# Side-chain swaps in a minibinder for a winged helix-turn-helix protein

The target is a winged helix-turn-helix DNA-binding protein from Micrococcales, or possibly one domain of it.

Target sequence: MSQTNREIADKIAAAIFRSGRSLNSVATESGIPRTTFQRKINGTTPWTVEELAAVGDVLGVKPSSFLPDRFALAEAS

Starting binder sequence: SEEEFQAAFDRLREKIEKAKNPEIKKILELLLKILKKLKEGGDPKIAKIFAKHPEMAPFIIIDLADNSDDPEIREIAAEALARLEAAQ

The two are predicted to dock like this:
Amino acid sequence: MSQTNREIADKIAAAIFRSGRSLNSVATESGIPRTTFQRKINGTTPWTVEELAAVGDVLGVKPSSFLPDRFALAEAS
Amino acid sequence: SEEEFQAAFDRLREKIEKAKNPEIKKILELLLKILKKLKEGGDPKIAKIFAKHPEMAPFIIIDLADNSDDPEIREIAAEALARLEAAQ
Repeated sequence: MSQTNREIADKIAAAIFRSGRSLNSVATESGIPRTTFQRKINGTTPWTVEELAAVGDVLGVKPSSFLPDRFALAEAS
Repeated sequence: SEEEFQAAFDRLREKIEKAKNPEIKKILELLLKILKKLKEGGDPKIAKIFAKHPEMAPFIIIDLADNSDDPEIREIAAEALARLEAAQ
């Protein structure tokens, strides 16, 4: 799970970078405390599904884009 | 909120019916069992997320296996997660 947490965090960090938003603004709009958000971005704390949905909504991207490909259900799309 | 559960159930039943891989079908059936228990408990948060983002089913399974306060839901989610990892 720690490799999974890091992969998710990396995908979210990349999405934030592409959006031009600061980490703090995304954390605030997602309802996640800034220090918690930093730990999750560093990959040391797992993301909840609610947090992933909230971040995706803030960034205007599908939260599924944060999922490593190995967890995709073959028939989900 | 009742509509959110119903939308989630309809989406999930459709995916189960269309599933070609019996292991994927089993995983989705376990998720359906979880959603029914969440409805009984009156907690629509997961159903709302699934109805809007059904492709997040693996995240839902991972989250509930780790974090659910209901030990029966944790057990069902843990089985679904084990099957998901084995199906890779």

All structures here are computed rather than measured, so every effect on binding is a prediction.

## Glutamine in place of Met56, leucine in place of Phe59, methionine in place of Ile62

Q: What do these swaps in the binder's fourth helix do?

A: They are predicted to destabilize the complex. In the starting design, Met56 rests on target Leu52 and Pro63, Phe59 on target Ile8, Leu52, Phe66 and Leu67, and Ile62 on target Phe71. The mutant cannot be placed reliably. Disturbed hydrophobic packing is a plausible cause, though no single swap can be blamed.

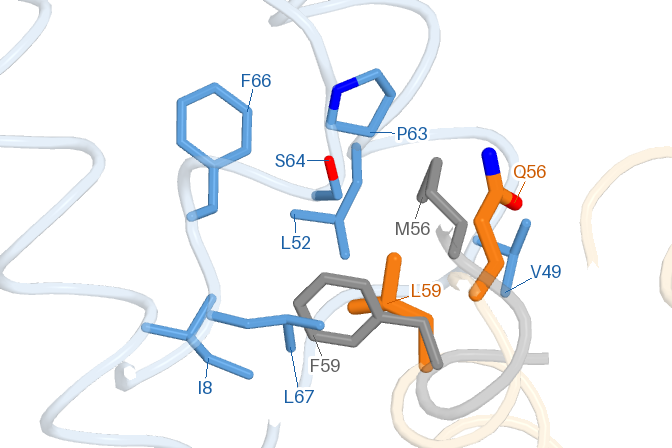
Glutamine in place of Met56 and leucine in place of Phe59 (old side chains gray, new orange), with target residues including Ile8, Leu52 and Pro63 in blue. Each close-up shows one of several predicted models, with close polar atoms joined by dashes; a bond that most other predictions lack is treated as absent in the text.

## Aspartate in place of Glu55, glutamine in place of Asp63

Q: How does this polar pair in helix 4 fare?

A: It is predicted to stabilize the complex, and the mutant becomes the parent for further swaps. Glu55 only leans on target Ser64, whereas Asp55 also hydrogen-bonds to it. Gln63 keeps Asp63's contact with target Val49, adds a hydrogen bond to that residue's backbone and reaches target Thr48. Either swap could supply the gain.

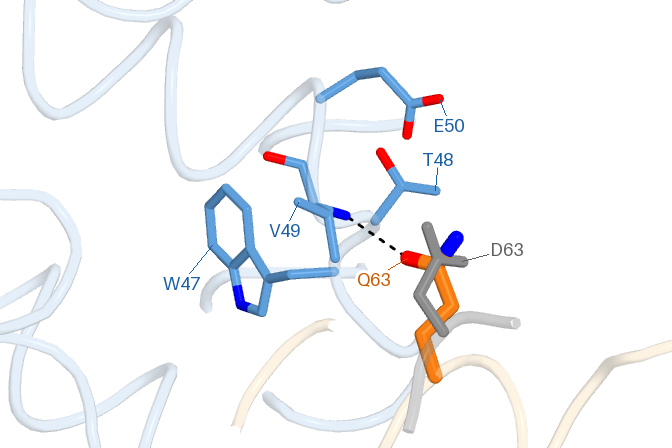
Glutamine in place of Asp63, beside target Thr48, Val49 and Glu50.

## Tyrosine in place of Asp55

Q: What happens with an aromatic ring at binder position 55?

A: The prediction is a less stable complex. Asp55 hydrogen-bonds to target Ser64, and a bulky ring may be unable to do the same. The mutant's placement is too uncertain to tell.

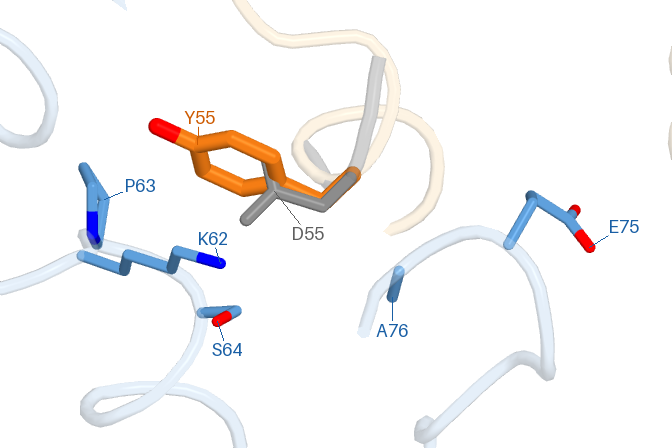
Tyrosine in place of Asp55, near target Lys62, Pro63 and Ser64.

## Glutamine in place of Lys18, methionine in place of both Ile27 and Leu28

Q: Do these swaps in binder helices 1 and 2 matter?

A: Predicted stability stays about level. Position 18 grazes target Glu75 either way. Met27 sits more loosely against target Leu73 than Ile27 does, and Met28 loses Leu28's faint contact with it. The parent is kept.

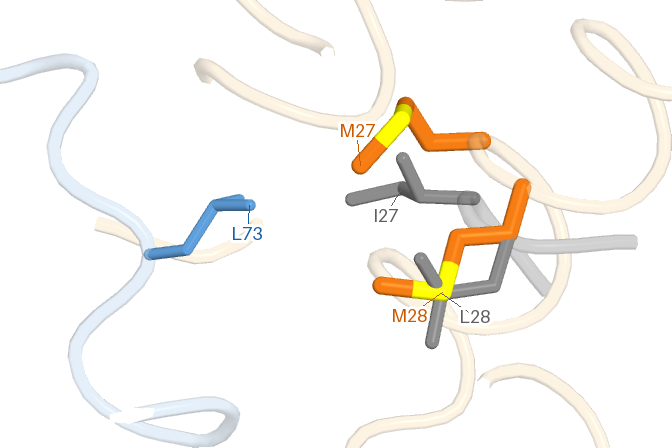
Methionine in place of both Ile27 and Leu28, with target Leu73.

## Glutamate in place of Lys20

Q: What follows from reversing this charge in a binder loop?

A: Little change in stability is predicted. Glu20 brings a like charge near target Glu75, and some packing elsewhere lapses. The hydrogen bond to Glu75 survives because it uses the binder's backbone, which may explain the tolerance.

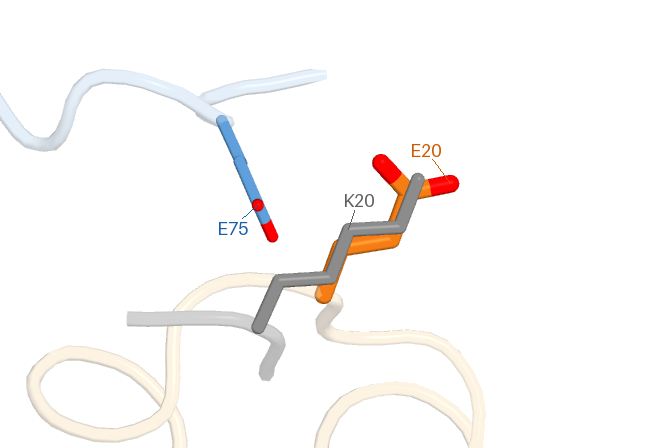
Glutamate in place of Lys20, beside target Glu75.

## Aspartate in place of His53

Q: How does a short acid do in the loop before binder helix 4?

A: It is predicted to stabilize the complex greatly, and is carried forward. His53 only brushes target Ala53 and Asp57. Asp53 settles against target Lys62, Pro63 and Ser64, hydrogen-bonding to both the backbone and side chain of the serine. A carboxylate can accept bonds from an amide and a hydroxyl together, which probably suits this site. Binder Asp55 gives up its own hold on that serine, while binder Ile46, Ile49 and Met56 gain contacts.

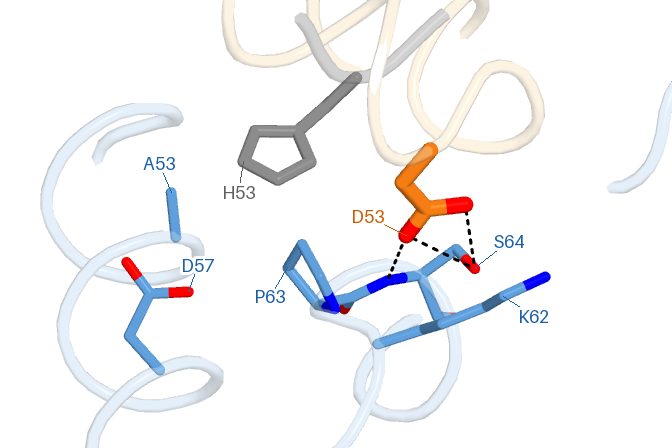
Aspartate in place of His53, with target Ala53, Asp57, Lys62, Pro63 and Ser64.

## Arginine in place of Ile62, glutamate in place of Gln63

Q: What is the effect of adjacent opposite charges in binder helix 4?

A: The modelled complex is about as stable as before, so the parent stays. Arg62 lies against target Phe71, as isoleucine does. Glu63 loses glutamine's hydrogen bond to target Glu50 but keeps the one to the backbone of target Val49, suggesting that reach matters more than neutrality. A new salt bridge from binder Lys45 to target Glu50 may also compensate.

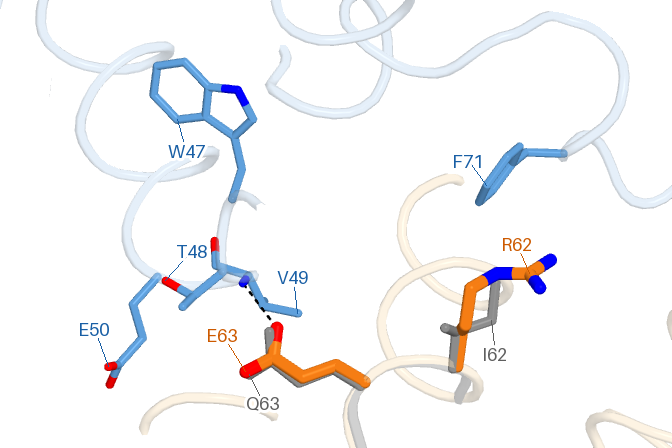
Arginine in place of Ile62 and glutamate in place of Gln63, with target Val49, Glu50 and Phe71.

## Leucine in place of Asp53

Q: What if this binder loop residue becomes nonpolar?

A: A large destabilization is predicted. Leucine resembles aspartate in shape, but its side chain cannot hydrogen-bond to target Ser64, and it merely skims target Val49, Ala53 and Pro63. Binder Ile46 and Ile49 lose packing too. This supports the inference that Asp53's polar bonds anchor the loop.

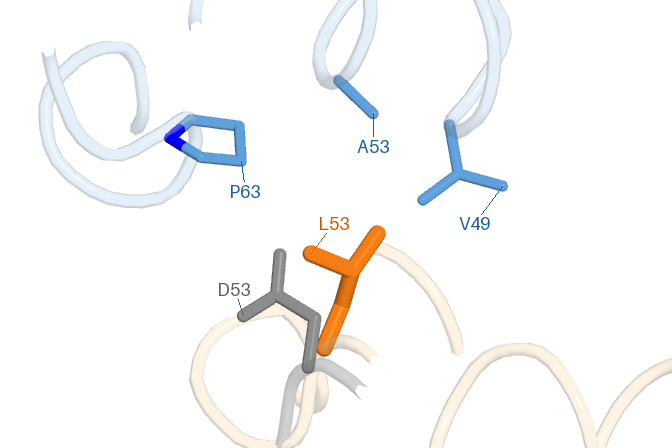
Leucine in place of Asp53, with the old binder overlaid on the new pose, near target Val49, Ala53 and Pro63.

## Tyrosine in place of Ile62

Q: Does a ring at this position in binder helix 4 make a difference?

A: The swap is predicted to be roughly neutral and is not kept. Tyrosine meets target Phe71 just as isoleucine and arginine do, so this contact seems undemanding.

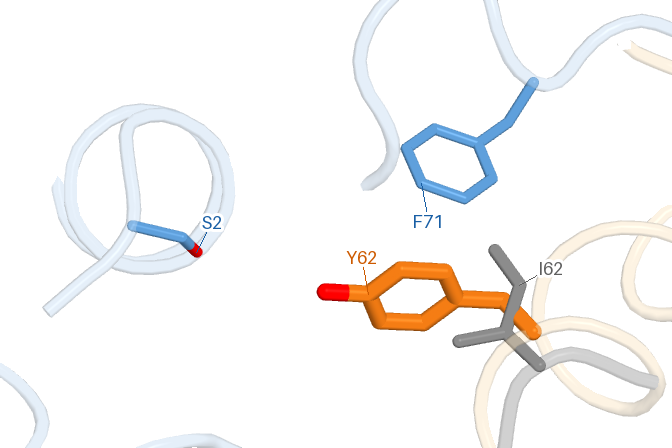
Tyrosine in place of Ile62, with target Ser2 and Phe71.

## Arginine in place of Lys25

Q: What comes of exchanging basic residues in binder helix 2?

A: Predicted stability hardly moves. Neither side chain makes lasting contact with the target, the charge is conserved, and the parent stands.

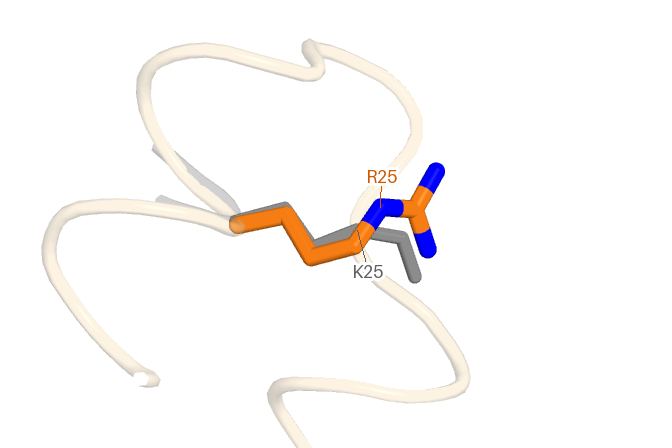
Arginine in place of Lys25, with no target residue near enough to draw.

## Leucine in place of Ile24, tyrosine in place of Pro58

Q: How does the complex respond to this pair in binder helices 2 and 4?

A: It is predicted to be about equally stable, and neither swap is kept. Ile24 contacts target Leu73, whereas Leu24 shifts to target Glu75. Tyr58 retains proline's contact with target Phe71 but not with Leu73. The contacts do not show why these losses cost so little.

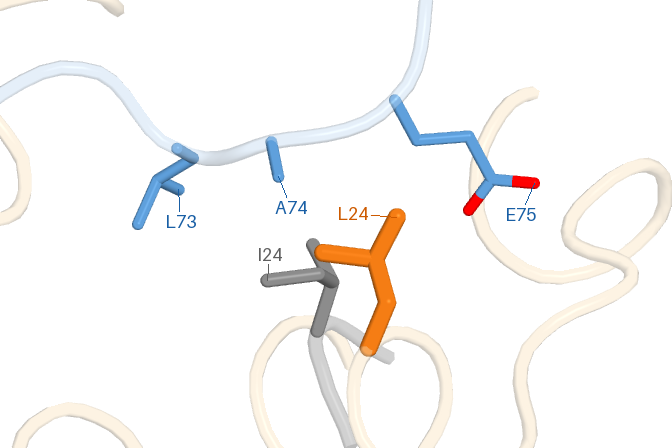
Leucine in place of Ile24, beside target Leu73, Ala74 and Glu75.

## Alanine in place of Leu32, glycine in place of Pro58, leucine in place of Ala87

Q: What results from these swaps across binder helices 2, 4 and 5?

A: Together they are predicted to stabilize the complex, and all pass into the parent. Pro58 rests on target Phe71 and Leu73, while Gly58 forms a backbone-to-backbone hydrogen bond with Phe71, perhaps because removing the ring lets the chains approach. Position 32 stays off the interface, and Leu87 gains a glancing contact with target Leu73. Binder Lys15 and Ile27 also engage that leucine, and Lys15 bonds to the backbone of target Ala72. No swap's own contribution is isolated.

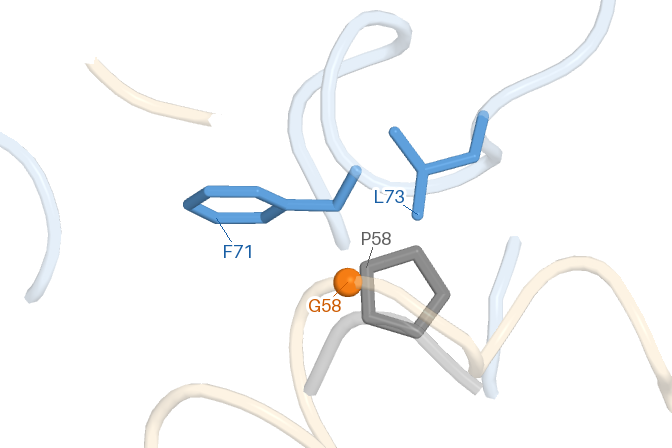
Glycine in place of Pro58, with target Phe71 and Leu73.

## Alanine in place of Ile24, threonine in place of Ile60

Q: What do smaller side chains do at these sites in binder helices 2 and 4?

A: They are predicted to destabilize the complex severely. Ile24 covers target Leu73 and Ile60 covers target Val49. Ala24 scarcely reaches target Ala74, and the more polar Thr60 only grazes Val49. Binder Lys15 and Lys20 lose hydrogen bonds as well. Lost hydrophobic contact at either site, or both, is the likely cause.

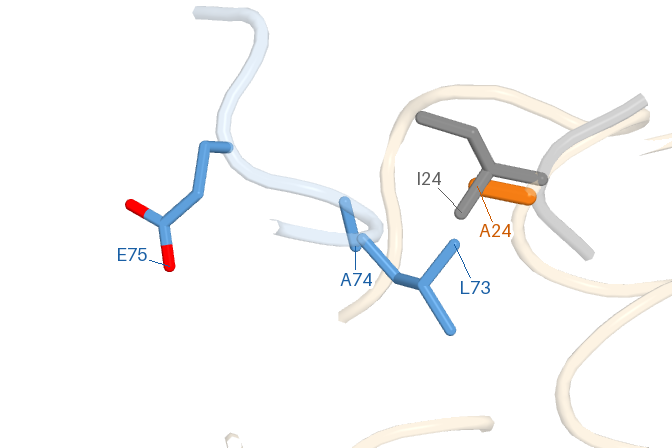
Alanine in place of Ile24, near target Leu73, Ala74 and Glu75.

## Isoleucine in place of Leu28

Q: Does moving a side-chain branch in binder helix 2 matter?

A: Yes, a loss of stability is predicted. In this parent Leu28 sits against target Leu73, which Ile28 hardly reaches. Binder Lys15 and Leu84 also part from that leucine, and Lys15 loses its bond to target Ala72. Branching nearer the backbone may upset the whole cluster.

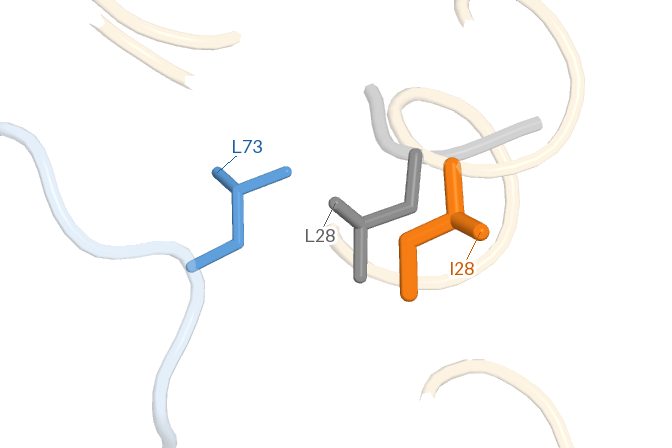
Isoleucine in place of Leu28, with target Leu73.

## Histidine in place of Phe59

Q: How does a smaller, polar ring fare in binder helix 4?

A: It leaves predicted stability essentially unchanged and is not adopted. Phe59 spans target Ile8, Trp47, Thr48, Val49, Leu52 and Leu67. His59 still meets Val49, Leu52 and Leu67, and a new hydrogen bond to the backbone of target Trp47 may offset the reduced packing.

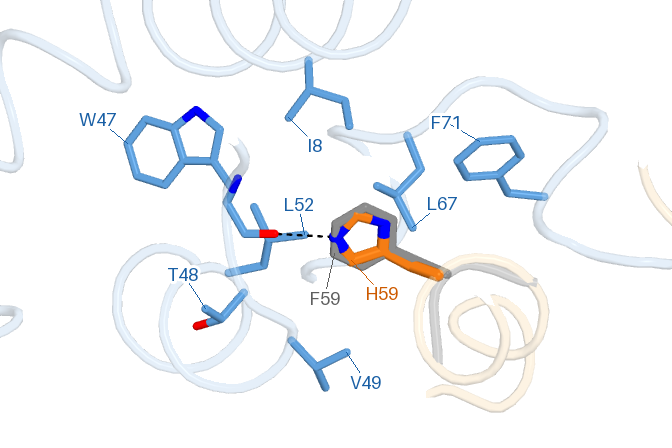
Histidine in place of Phe59, among target Ile8, Trp47, Val49, Leu52 and Leu67.

## Tyrosine in place of Asn21, valine in place of Asp53

Q: What happens when these binder loops change together?

A: The mutant is predicted to destabilize the complex sharply. In the parent, Asn21's backbone bonds to target Glu75 and Asp53 holds target Ser64. The new contacts are unknown, since no dependable arrangement emerges. Valine, like leucine, lacks aspartate's acceptor atoms, but Tyr21 may contribute too.

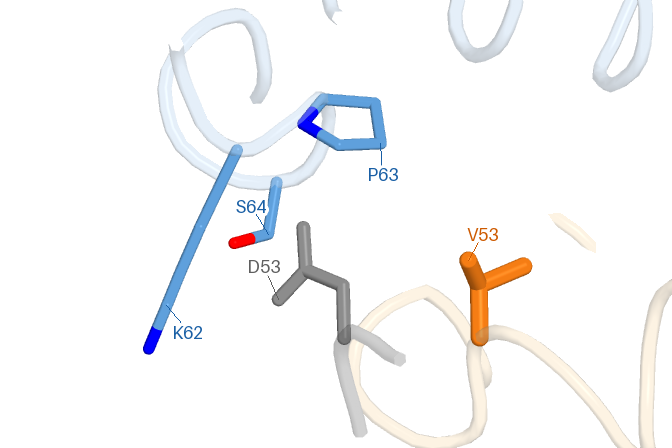
Valine in place of Asp53, with target Lys62, Pro63 and Ser64.

## What this target wants from a binder

The best design carries Ala32, Asp53, Asp55, Gly58, Gln63 and Leu87, and is predicted to form a far more stable complex than the starting binder.

Final sequence: SEEEFQAAFDRLREKIEKAKNPEIKKILELLAKILKKLKEGGDPKIAKIFAKDPDMAGFIIIQLADNSDDPEIREIAAEALARLEALQ

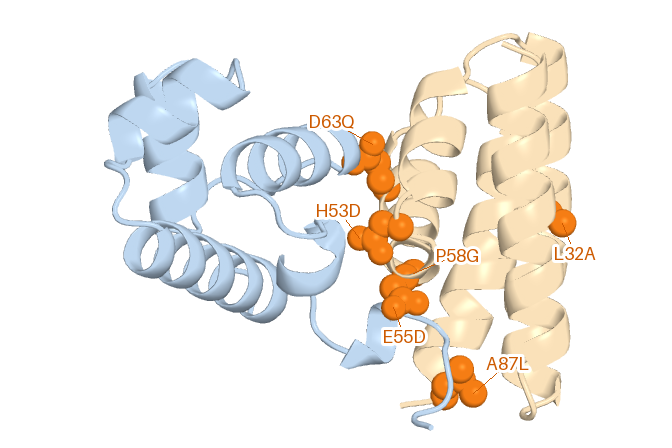
The final complex, with the target pale blue, the binder pale orange and side chains that differ from the start as orange spheres.

The predictions most clearly favor aspartate at binder position 53, where it bonds to target Ser64. They also favor hydrophobic cover for two target patches. Binder Ile46, Ile49, Met56, Phe59 and Ile60 cover the surface around target Val49 and Leu52, while binder Ile24, Ile27, Leu28 and Leu84 surround target Leu73. Binder Gly58 and Gln63 add hydrogen bonds to the target's backbone, though each is favored only as part of a combination.

Binder position 62 tolerates varied large side chains, position 59 accepts histidine, and the swaps at 20 and 25 make little predicted difference. The predictions argue against a nonpolar residue at 53, tyrosine at 55, isoleucine at 28, shrinking 24 and 60 together, and combining Gln56, Leu59 and Met62.